Engineer: The target is a bacterial thioesterase domain-containing protein, possibly just one domain of it: MTHSDPTTLAEQLLAHSRGVAFFDLIGLEILEAEPGRSVARVRMQPELANPVGLMHGGVIASLIDTGIAYALLLQEDVQDALHAGRSLVTVDLRVKYLRPVSAGSITCESRVVRMGRQIIHADAIVTNDAGKEVARGDAIYTTAQPGPNQPEPGGVGL

The starting design is a 64-residue minibinder: QRAFLTPNSTEAELRNSLIVINFHYGDPRPLVLANKSDEEIIRYLIEKPGYTREGAEAILAYLR

In silico complex, binder last:
């Protein structure tokens, strides 16, 4: 505790996640990030509800997409690509919605399935406070050359 | 302001900072390629990612 160690990449990523406007808007928190794994959470709030009072499926999909991205960021190949100026891009996201969410928090645990040369496969499981699975997702990511790439979080264009 | 970097930061620490900047705010290299002045790039790094001036200067030097 008395020595000055450099802040780890994971610590910096989590610190900067707390300033992302979209995460603040929907109350998304990154709780853990390590090579090939992450944990993220959203608490149900009235603003996240669909017309019948259940958490909007788009919020659940956003939690999964974001959680997977943070599972990838500590993989060496992804770090190399980002350091070189490439962007991490979702190619495909599939979500199965298994239980409604009316209250409490949901927690998304994401994991890398396969780090291919061009294609990254990942999945996530979303549970409620009772430990029941409310959704799961699988996705394909890639790293892409800079295009109209600035700024991607909260950015223009797409 | 974020004080992750000092004038004595290692190449590994600067590499990590660039990864973090690219993911959260976008790659800063286009600012260098667009012939923005050093002061304009330093101001961006202070204002948007929130680095100290010392950190922003270290990042700019690393990008060159």
């Amino acid at each position: 505790m008395t020595h000055s160690d450099p802040t780890t990449l994971a610590e910096q990523l989590l610190a900067h996640s707390r300033g992302v406007a979209f995460f603040d808007l929907i109350g998304l928190e990154i709780l853990e990030a390590e090579p090939g794994r992450s944990v993220a959470r959203v608490r149900m709030q009235p603003e996240l509800a669909n017309p019948v009072g259940l958490m909007h499926g788009g919020v659940i999909a956003s939690l999964i997409d974001t959680g997977i991205a943070y599972a990838l960021l500590l993989q060496e190949d992804v770090q190399d690509a980002l350091h070189a100026g490439r962007s991490l891009v979702t190619v495909d996201l599939r979500v199965k919605y298994l239980r409604p969410v009316s209250a409490g928090s949901i927690t998304c645990e994401s994991r890398v399935v396969r780090m291919g040369r061009q294609i990254i496969h990942a999945d996530a499981i979303v549970t409620n406070d009772a430990g029941k699975e409310v959704a799961r997702g699988d996705a394909i990511y890639t790293t892409a050359q800079p295009g109209p790439n600035q700024p991607e979080p909260g950015g223009v264009g797409l | 302001q974020r004080a992750f970097l000092t004038p004595n930061s290692t190449e590994a620490e600067l590499r990590n900072s660039l990864i973090v900047i690219n993911f959260h705010y976008g790659d800063p290299r286009p600012l260098v390629l667009a012939n923005k002045s050093d002061e304009e790039i330093i101001r961006y790094l202070i204002e948007k990612p929130g680095y100290t001036r010392e950190g922003a200067e270290a990042i700019l030097a690393y990008l060159r």

How does it sit?

Analyst: Mostly through its first helix. The binder's Ile19, Val20, Phe23 and His24 cover a patch that includes the target's Leu13, His16, Tyr70, Leu73 and Leu82. Nearby, the binder's Arg15 forms a salt bridge with target Asp80, while its Arg15, Asn22, Arg29 and Tyr62 hydrogen-bond to the target around His83. All structures and outcomes here are model predictions, so experiments might show something different.

Engineer: The first round changes the binder with Arg2Ser, Gly26Ser, Asp27Thr and Arg29Thr. What happens?

Analyst: The variant is expected to be a much weaker binder, and it cannot be placed reliably. Originally, Arg2 rests against target His16, Asp27 lies on target Gly85, and Arg29 hydrogen-bonds to the backbone of target His83. Serine and threonine may be too short to replace the arginines, though no mutation is isolated.

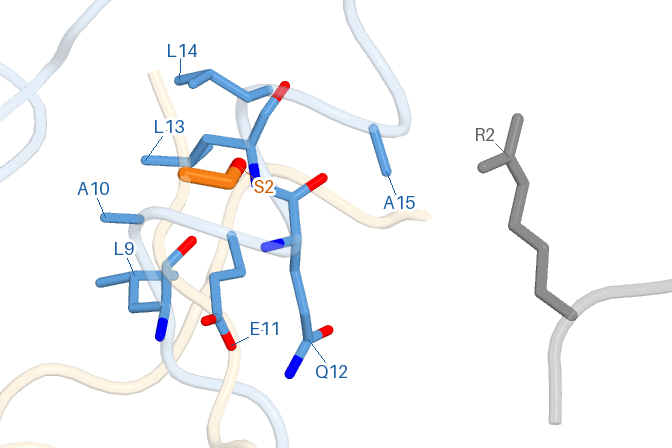
Arg2Ser overlaid on the earlier pose, with the old side chain gray, the new one orange and target residues, including Gln12 and Ala15, blue. Here and below, any dashes link polar atoms that lie close in one sampled model; a bond that most other predictions lack is treated as absent in the text.

Engineer: What about Arg15Met, Phe23Gln, Asp27His and Tyr51His?

Analyst: The modelled interface deteriorates sharply, leaving no trustworthy arrangement. Methionine lacks the charge that pairs Arg15 with target Asp80, and glutamine puts a polar group where Phe23 meets the target's Ala69, Tyr70 and Leu73. Either could be costly.

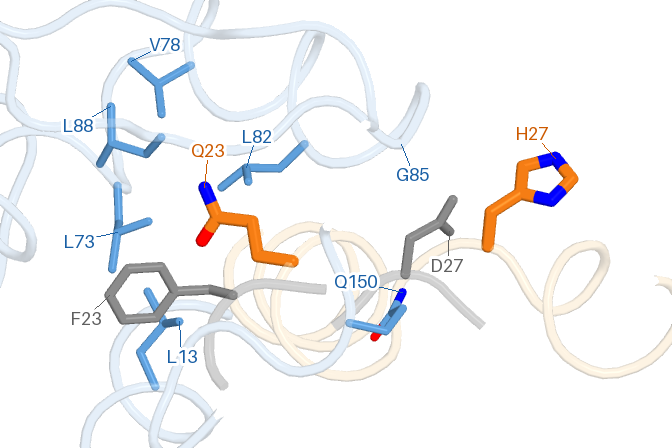
Phe23Gln and Asp27His overlaid on the earlier pose, with target Leu73, Leu82 and Gly85.

Engineer: And Ser17Asn, Pro28Gly, Lys48Arg and Tyr51Lys?

Analyst: These are expected to hurt badly, and the binding position becomes uncertain. The contacts don't explain it: Ser17 and Tyr51 only graze the target, and Pro28 and Lys48 make no lasting contact. Replacing proline with flexible glycine might loosen the binder's second helix.

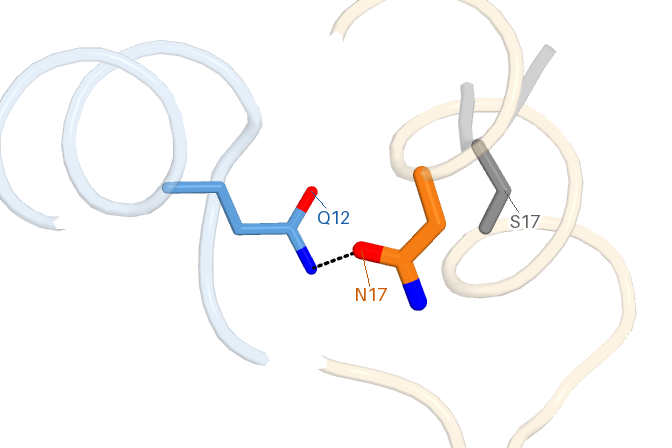
Ser17Asn with target Gln12.

Engineer: How do Val20Ala, Phe23Leu, Gly26Tyr and Asp27Glu fare?

Analyst: The modelled interaction gets far weaker, with no dependable placement. Alanine offers less surface where the binder's Val20 meets target Leu13 and His16, and tyrosine adds bulk to a glycine loop. With Phe23 and Asp27 changing too, the cause stays open.

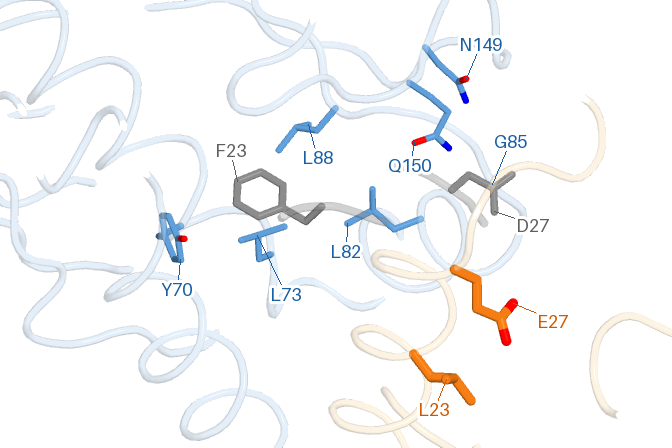
Phe23Leu and Asp27Glu overlaid on the earlier pose, with target Tyr70, Leu73 and Gly85.

Engineer: Suppose the mutations are Phe23Ile and Ala34Arg.

Analyst: That pair is expected to hurt a great deal. Ile23 keeps target Leu73 but trades Ala69 and Tyr70 for Leu82 and Val156. The binder moves, and its Arg15 loses the hydrogen bond to target His83. Position 34 stays off the interface, although an indirect effect is possible.

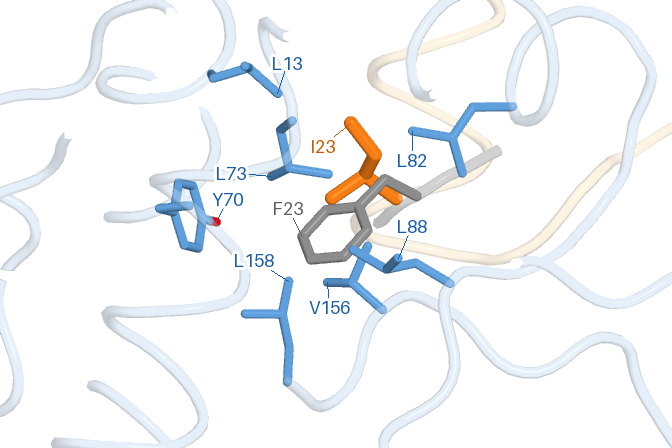
Phe23Ile with target Tyr70, Leu73, Leu82 and Val156.

Engineer: What comes of His24Phe, Pro30Glu, Leu33Arg and Thr52Ser?

Analyst: The modelled interface improves, and this becomes the working design with all four mutations. Phe24, in the first helix, gives up histidine's hydrogen bond to target Tyr70, keeps target Leu13 and His16, and reaches the target's Ser17 and Val20. A larger nonpolar ring plausibly suits that patch, even though the binder's Phe23 loses target Ala69. The other new residues make no sustained target contact, but could contribute through the fold.

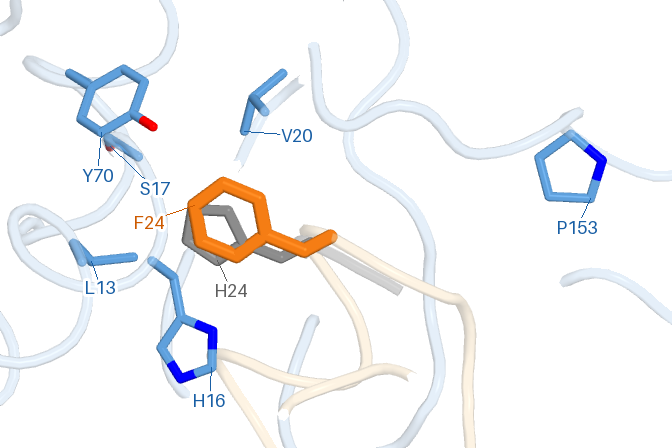
His24Phe with target Leu13, His16, Ser17, Val20 and Tyr70.

Engineer: On that working design, what do Arg2Ile and Pro49Ala do?

Analyst: The modelled interaction is essentially unchanged, so neither is kept. Both loop positions behave as before: Ile2 leans on target His16 and Ala49 skims it. The binder's Tyr25 gains packing and a hydrogen bond there, with no net benefit. Arginine's charge seems dispensable at position 2.

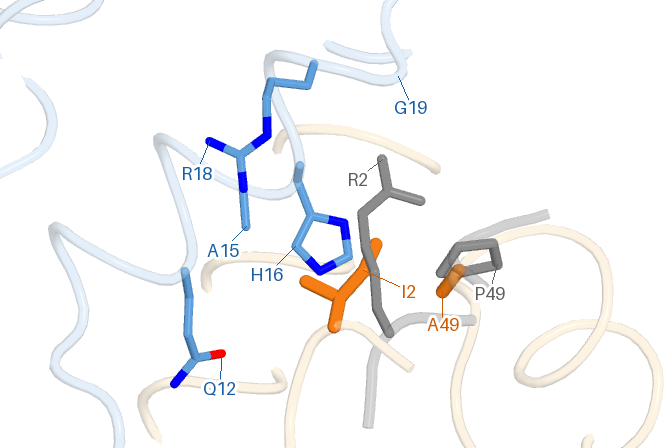
Arg2Ile and Pro49Ala with target Gln12, Ala15 and His16.

Engineer: Next is Leu18Phe, Arg29Asn, Pro49Ala and Tyr51Asn.

Analyst: This is expected to be a far weaker binder. Phe18 lies against target His83 as leucine does, but Asn29 loses the hydrogen bond to that residue's backbone, probably for lack of reach. Asn51 also drops a faint contact with target His16. The lost bond is a reasonable suspect, though the ring at 18 may matter too.

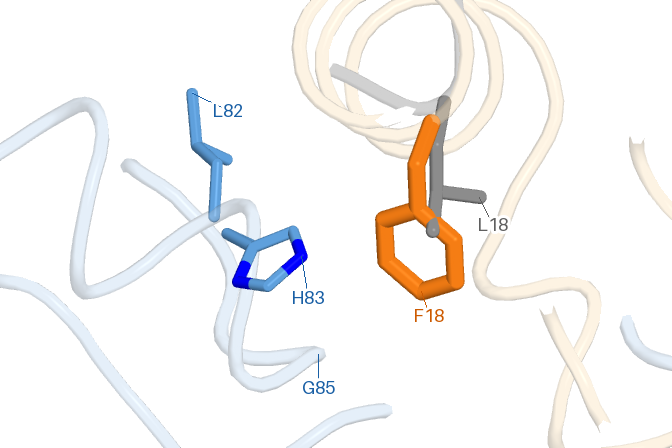
Leu18Phe with target Leu82, His83 and Gly85.

Engineer: What of Phe4Tyr, Ser17Ala, Phe23Pro and Phe24His?

Analyst: The modelled interface deteriorates greatly. His24 recovers the hydrogen bond to target Tyr70 but loses the target's Ser17 and Val20. Pro23 touches target Leu73 and Leu82, giving up Tyr70, Val156 and Gly157. The binder repositions, and its Ile19 leaves target Leu82. Proline lacks a backbone amide hydrogen, so it may distort the main binding helix.

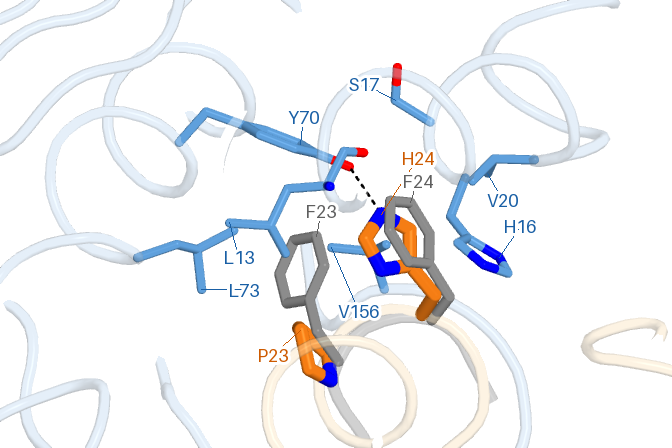
Phe24His and Phe23Pro with target Leu13, His16, Tyr70 and Leu73.

Engineer: And Glu13Leu, Leu18Arg, Val20Arg and Phe23Val?

Analyst: Together they are expected to hurt severely, and no credible bound arrangement emerges. All are in the first helix. Arginines replace compact nonpolar residues at 18, against target His83, and at 20, against target Gln12 and His16. Long, charged chains may fit poorly there, while valine shrinks the nonpolar surface at 23.

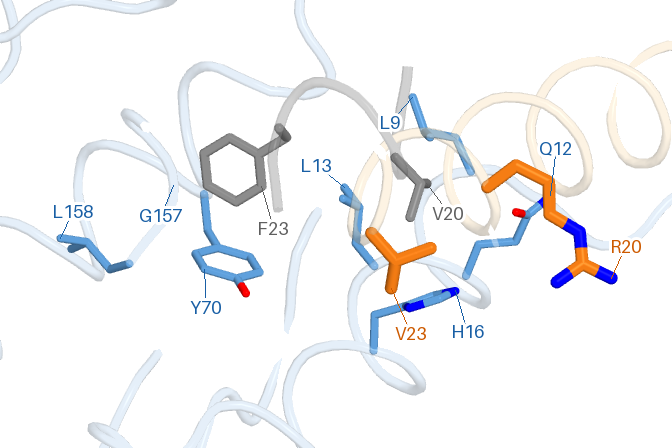
Phe23Val and Val20Arg overlaid on the earlier pose, with target Gln12, His16 and Tyr70.

Engineer: How does the design respond to Ile19Tyr and Asn22Phe?

Analyst: The modelled interaction gets much weaker. Tyr19 keeps isoleucine's partners and adds contact with target Leu73, including a backbone hydrogen bond. Phe22 lies against target Leu82 and Gly85, but cannot make asparagine's hydrogen bonds to the backbone of Leu82 and Arg86. Elsewhere the binder's Tyr25 gains a bond to target His16, but its Tyr62 loses the bond to His83 and its Asp27 leaves Gly85. The added packing apparently cannot offset a disrupted polar network.

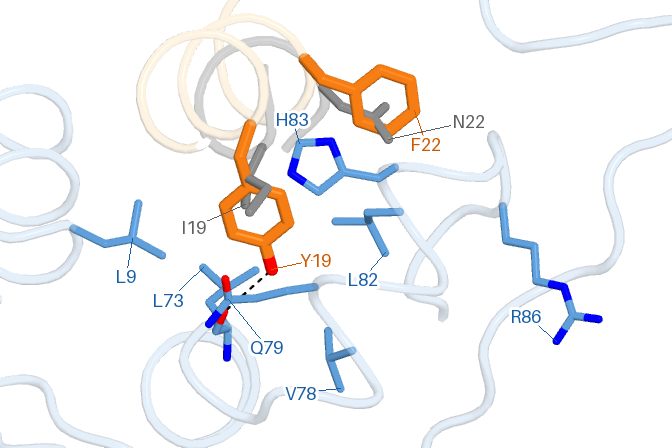
Ile19Tyr and Asn22Phe with target Leu73, Leu82, His83 and Arg86.

Engineer: What about Leu18Val with Phe23Ile?

Analyst: This is expected to be a stronger binder, and both mutations enter the working design. Val18 maintains contact with target His83. Ile23 trades the target's Tyr70, Val156 and Gly157 for Leu82 and Leu158 while keeping Leu73, a leucine cluster that plausibly suits a branched aliphatic chain. The binder's Phe24 loses target Ser17. Phe23Ile fares badly earlier, alongside His24 and Arg34, so any benefit seems to depend on context, and Val18 may share the credit.

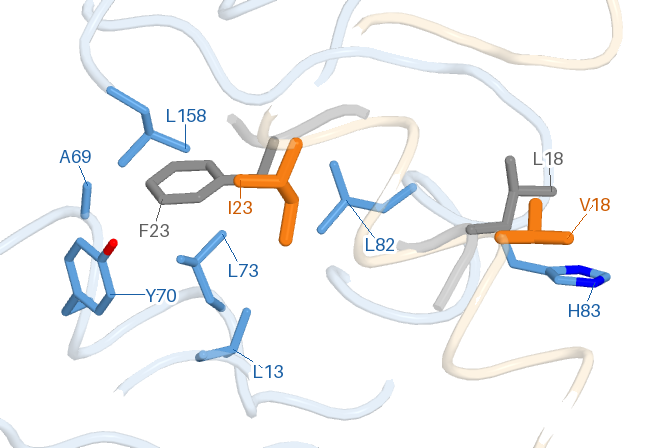
Phe23Ile and Leu18Val with target Leu73, Leu82, His83 and Leu158.

Engineer: From there, what follows from Gln1Ala, Tyr25Phe, Glu30Asn and Tyr62Leu?

Analyst: The modelled interface deteriorates, so they are dropped. Phe25 sits more firmly against target His16, but Leu62, in the fourth helix, only brushes target His83 and lacks tyrosine's hydrogen-bonding hydroxyl. The binder's Arg15 loses its bond to His83 too. Those losses likely outweigh the extra packing.

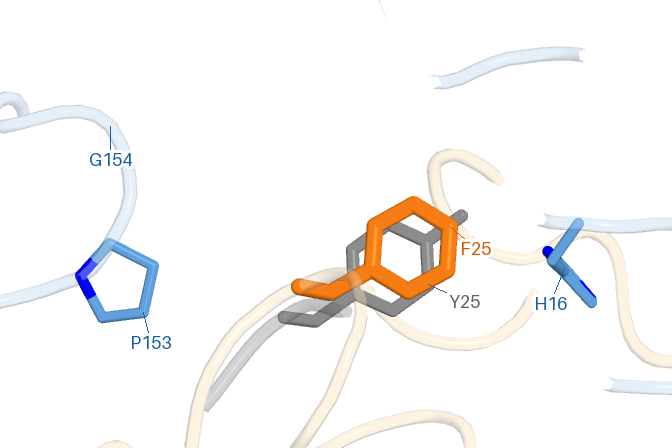
Tyr25Phe with target His16, Pro153 and Gly154.

Engineer: And Arg15Ile, Asn22His, Phe24Ser and Arg29Leu?

Analyst: They are expected to hurt heavily, with the binder's position left unresolved. Ile15 and Leu29 cannot provide the arginines' polar bonds to target Asp80 and His83. His22 alters the group that bonds to the target backbone, and Ser24 removes the ring against the target's Leu13, His16 and Val20. Any of these could contribute.

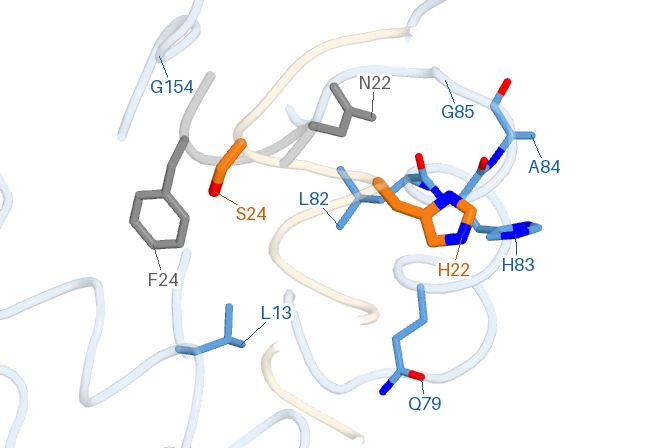
Phe24Ser and Asn22His overlaid on the earlier pose, with target Leu13, Leu82 and His83.

Engineer: What happens with Arg15Pro, Val18Leu, Asn22Tyr and Tyr25Arg?

Analyst: A much weaker binder is expected, and the complex has no convincing geometry. Pro15 cannot form the salt bridge to target Asp80 and may bend the first helix. Tyrosine is probably too long to reproduce Asn22's bonds to the target backbone. Leu18 is less suspect, since earlier working designs carry it.

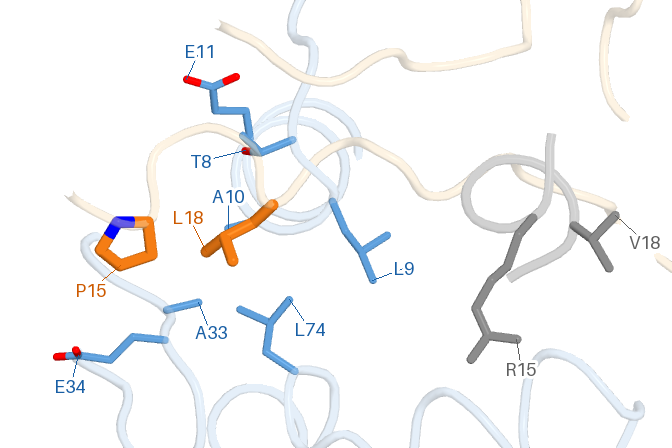
Arg15Pro and Val18Leu overlaid on the earlier pose, with target Leu9, Ala10 and Leu74.

Engineer: How about Phe4Tyr, Asn22Gly, Phe24Ala and Arg29Lys?

Analyst: The modelled interaction gets weaker by a wide margin. Lys29 preserves the bond to the backbone of target His83, but Gly22 loses those to Leu82 and Arg86. Ala24 only skims the target's His16 and Gly154, and Tyr4 slips off its Gln12 and His16. The binder moves, its Arg15 loses the bond to target His83, and its Val20 leaves target His16. Stripping the side chains at 22 and 24 plausibly removes important anchors.

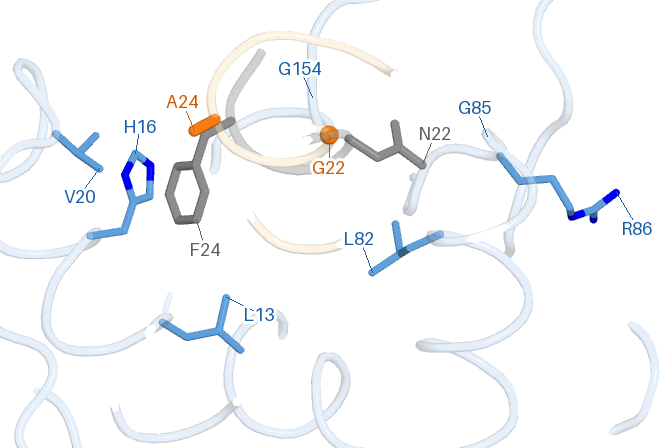
Phe24Ala and Asn22Gly with target Leu13, His16, Leu82 and Arg86.

Engineer: Which design comes out best overall?

Analyst: The one carrying Leu18Val, Phe23Ile, His24Phe, Pro30Glu, Leu33Arg and Thr52Ser. It is expected to be a much stronger binder than the starting design, and its interface is predicted with confidence: QRAFLTPNSTEAELRNSVIVINIFYGDPRELVRANKSDEEIIRYLIEKPGYSREGAEAILAYLR

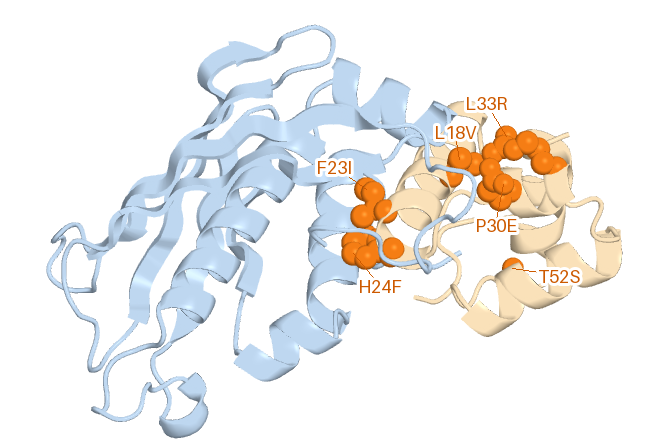
The whole final complex, with the target pale blue, the binder pale orange and side chains that differ from the start as orange spheres.

Engineer: So what does this target want from a binder?

Analyst: The predictions favor a helix with a nonpolar face and polar anchors beside it. On that face, the binder's Ile19 covers the target's Leu9, Gln79, Leu82 and His83, with compact valines at 18 and 20 flanking it. Phenylalanine at 24 suits the target's Leu13, His16 and Val20, and in that setting isoleucine at 23 suits its Leu73, Leu82 and Leu158.

For anchors, they favor Arg15 paired with target Asp80, Asn22 bonding to the backbone of target Leu82 and Arg86, a long hydrogen-bond donor at 29 reaching the backbone of target His83, and Tyr62 bonding to that same histidine.

They argue against prolines in the binding helix, long charged residues at 18 and 20, tiny residues at 24, and giving up the polar anchors for extra bulk. Since the mutations come in groups, these preferences for individual positions remain inferences.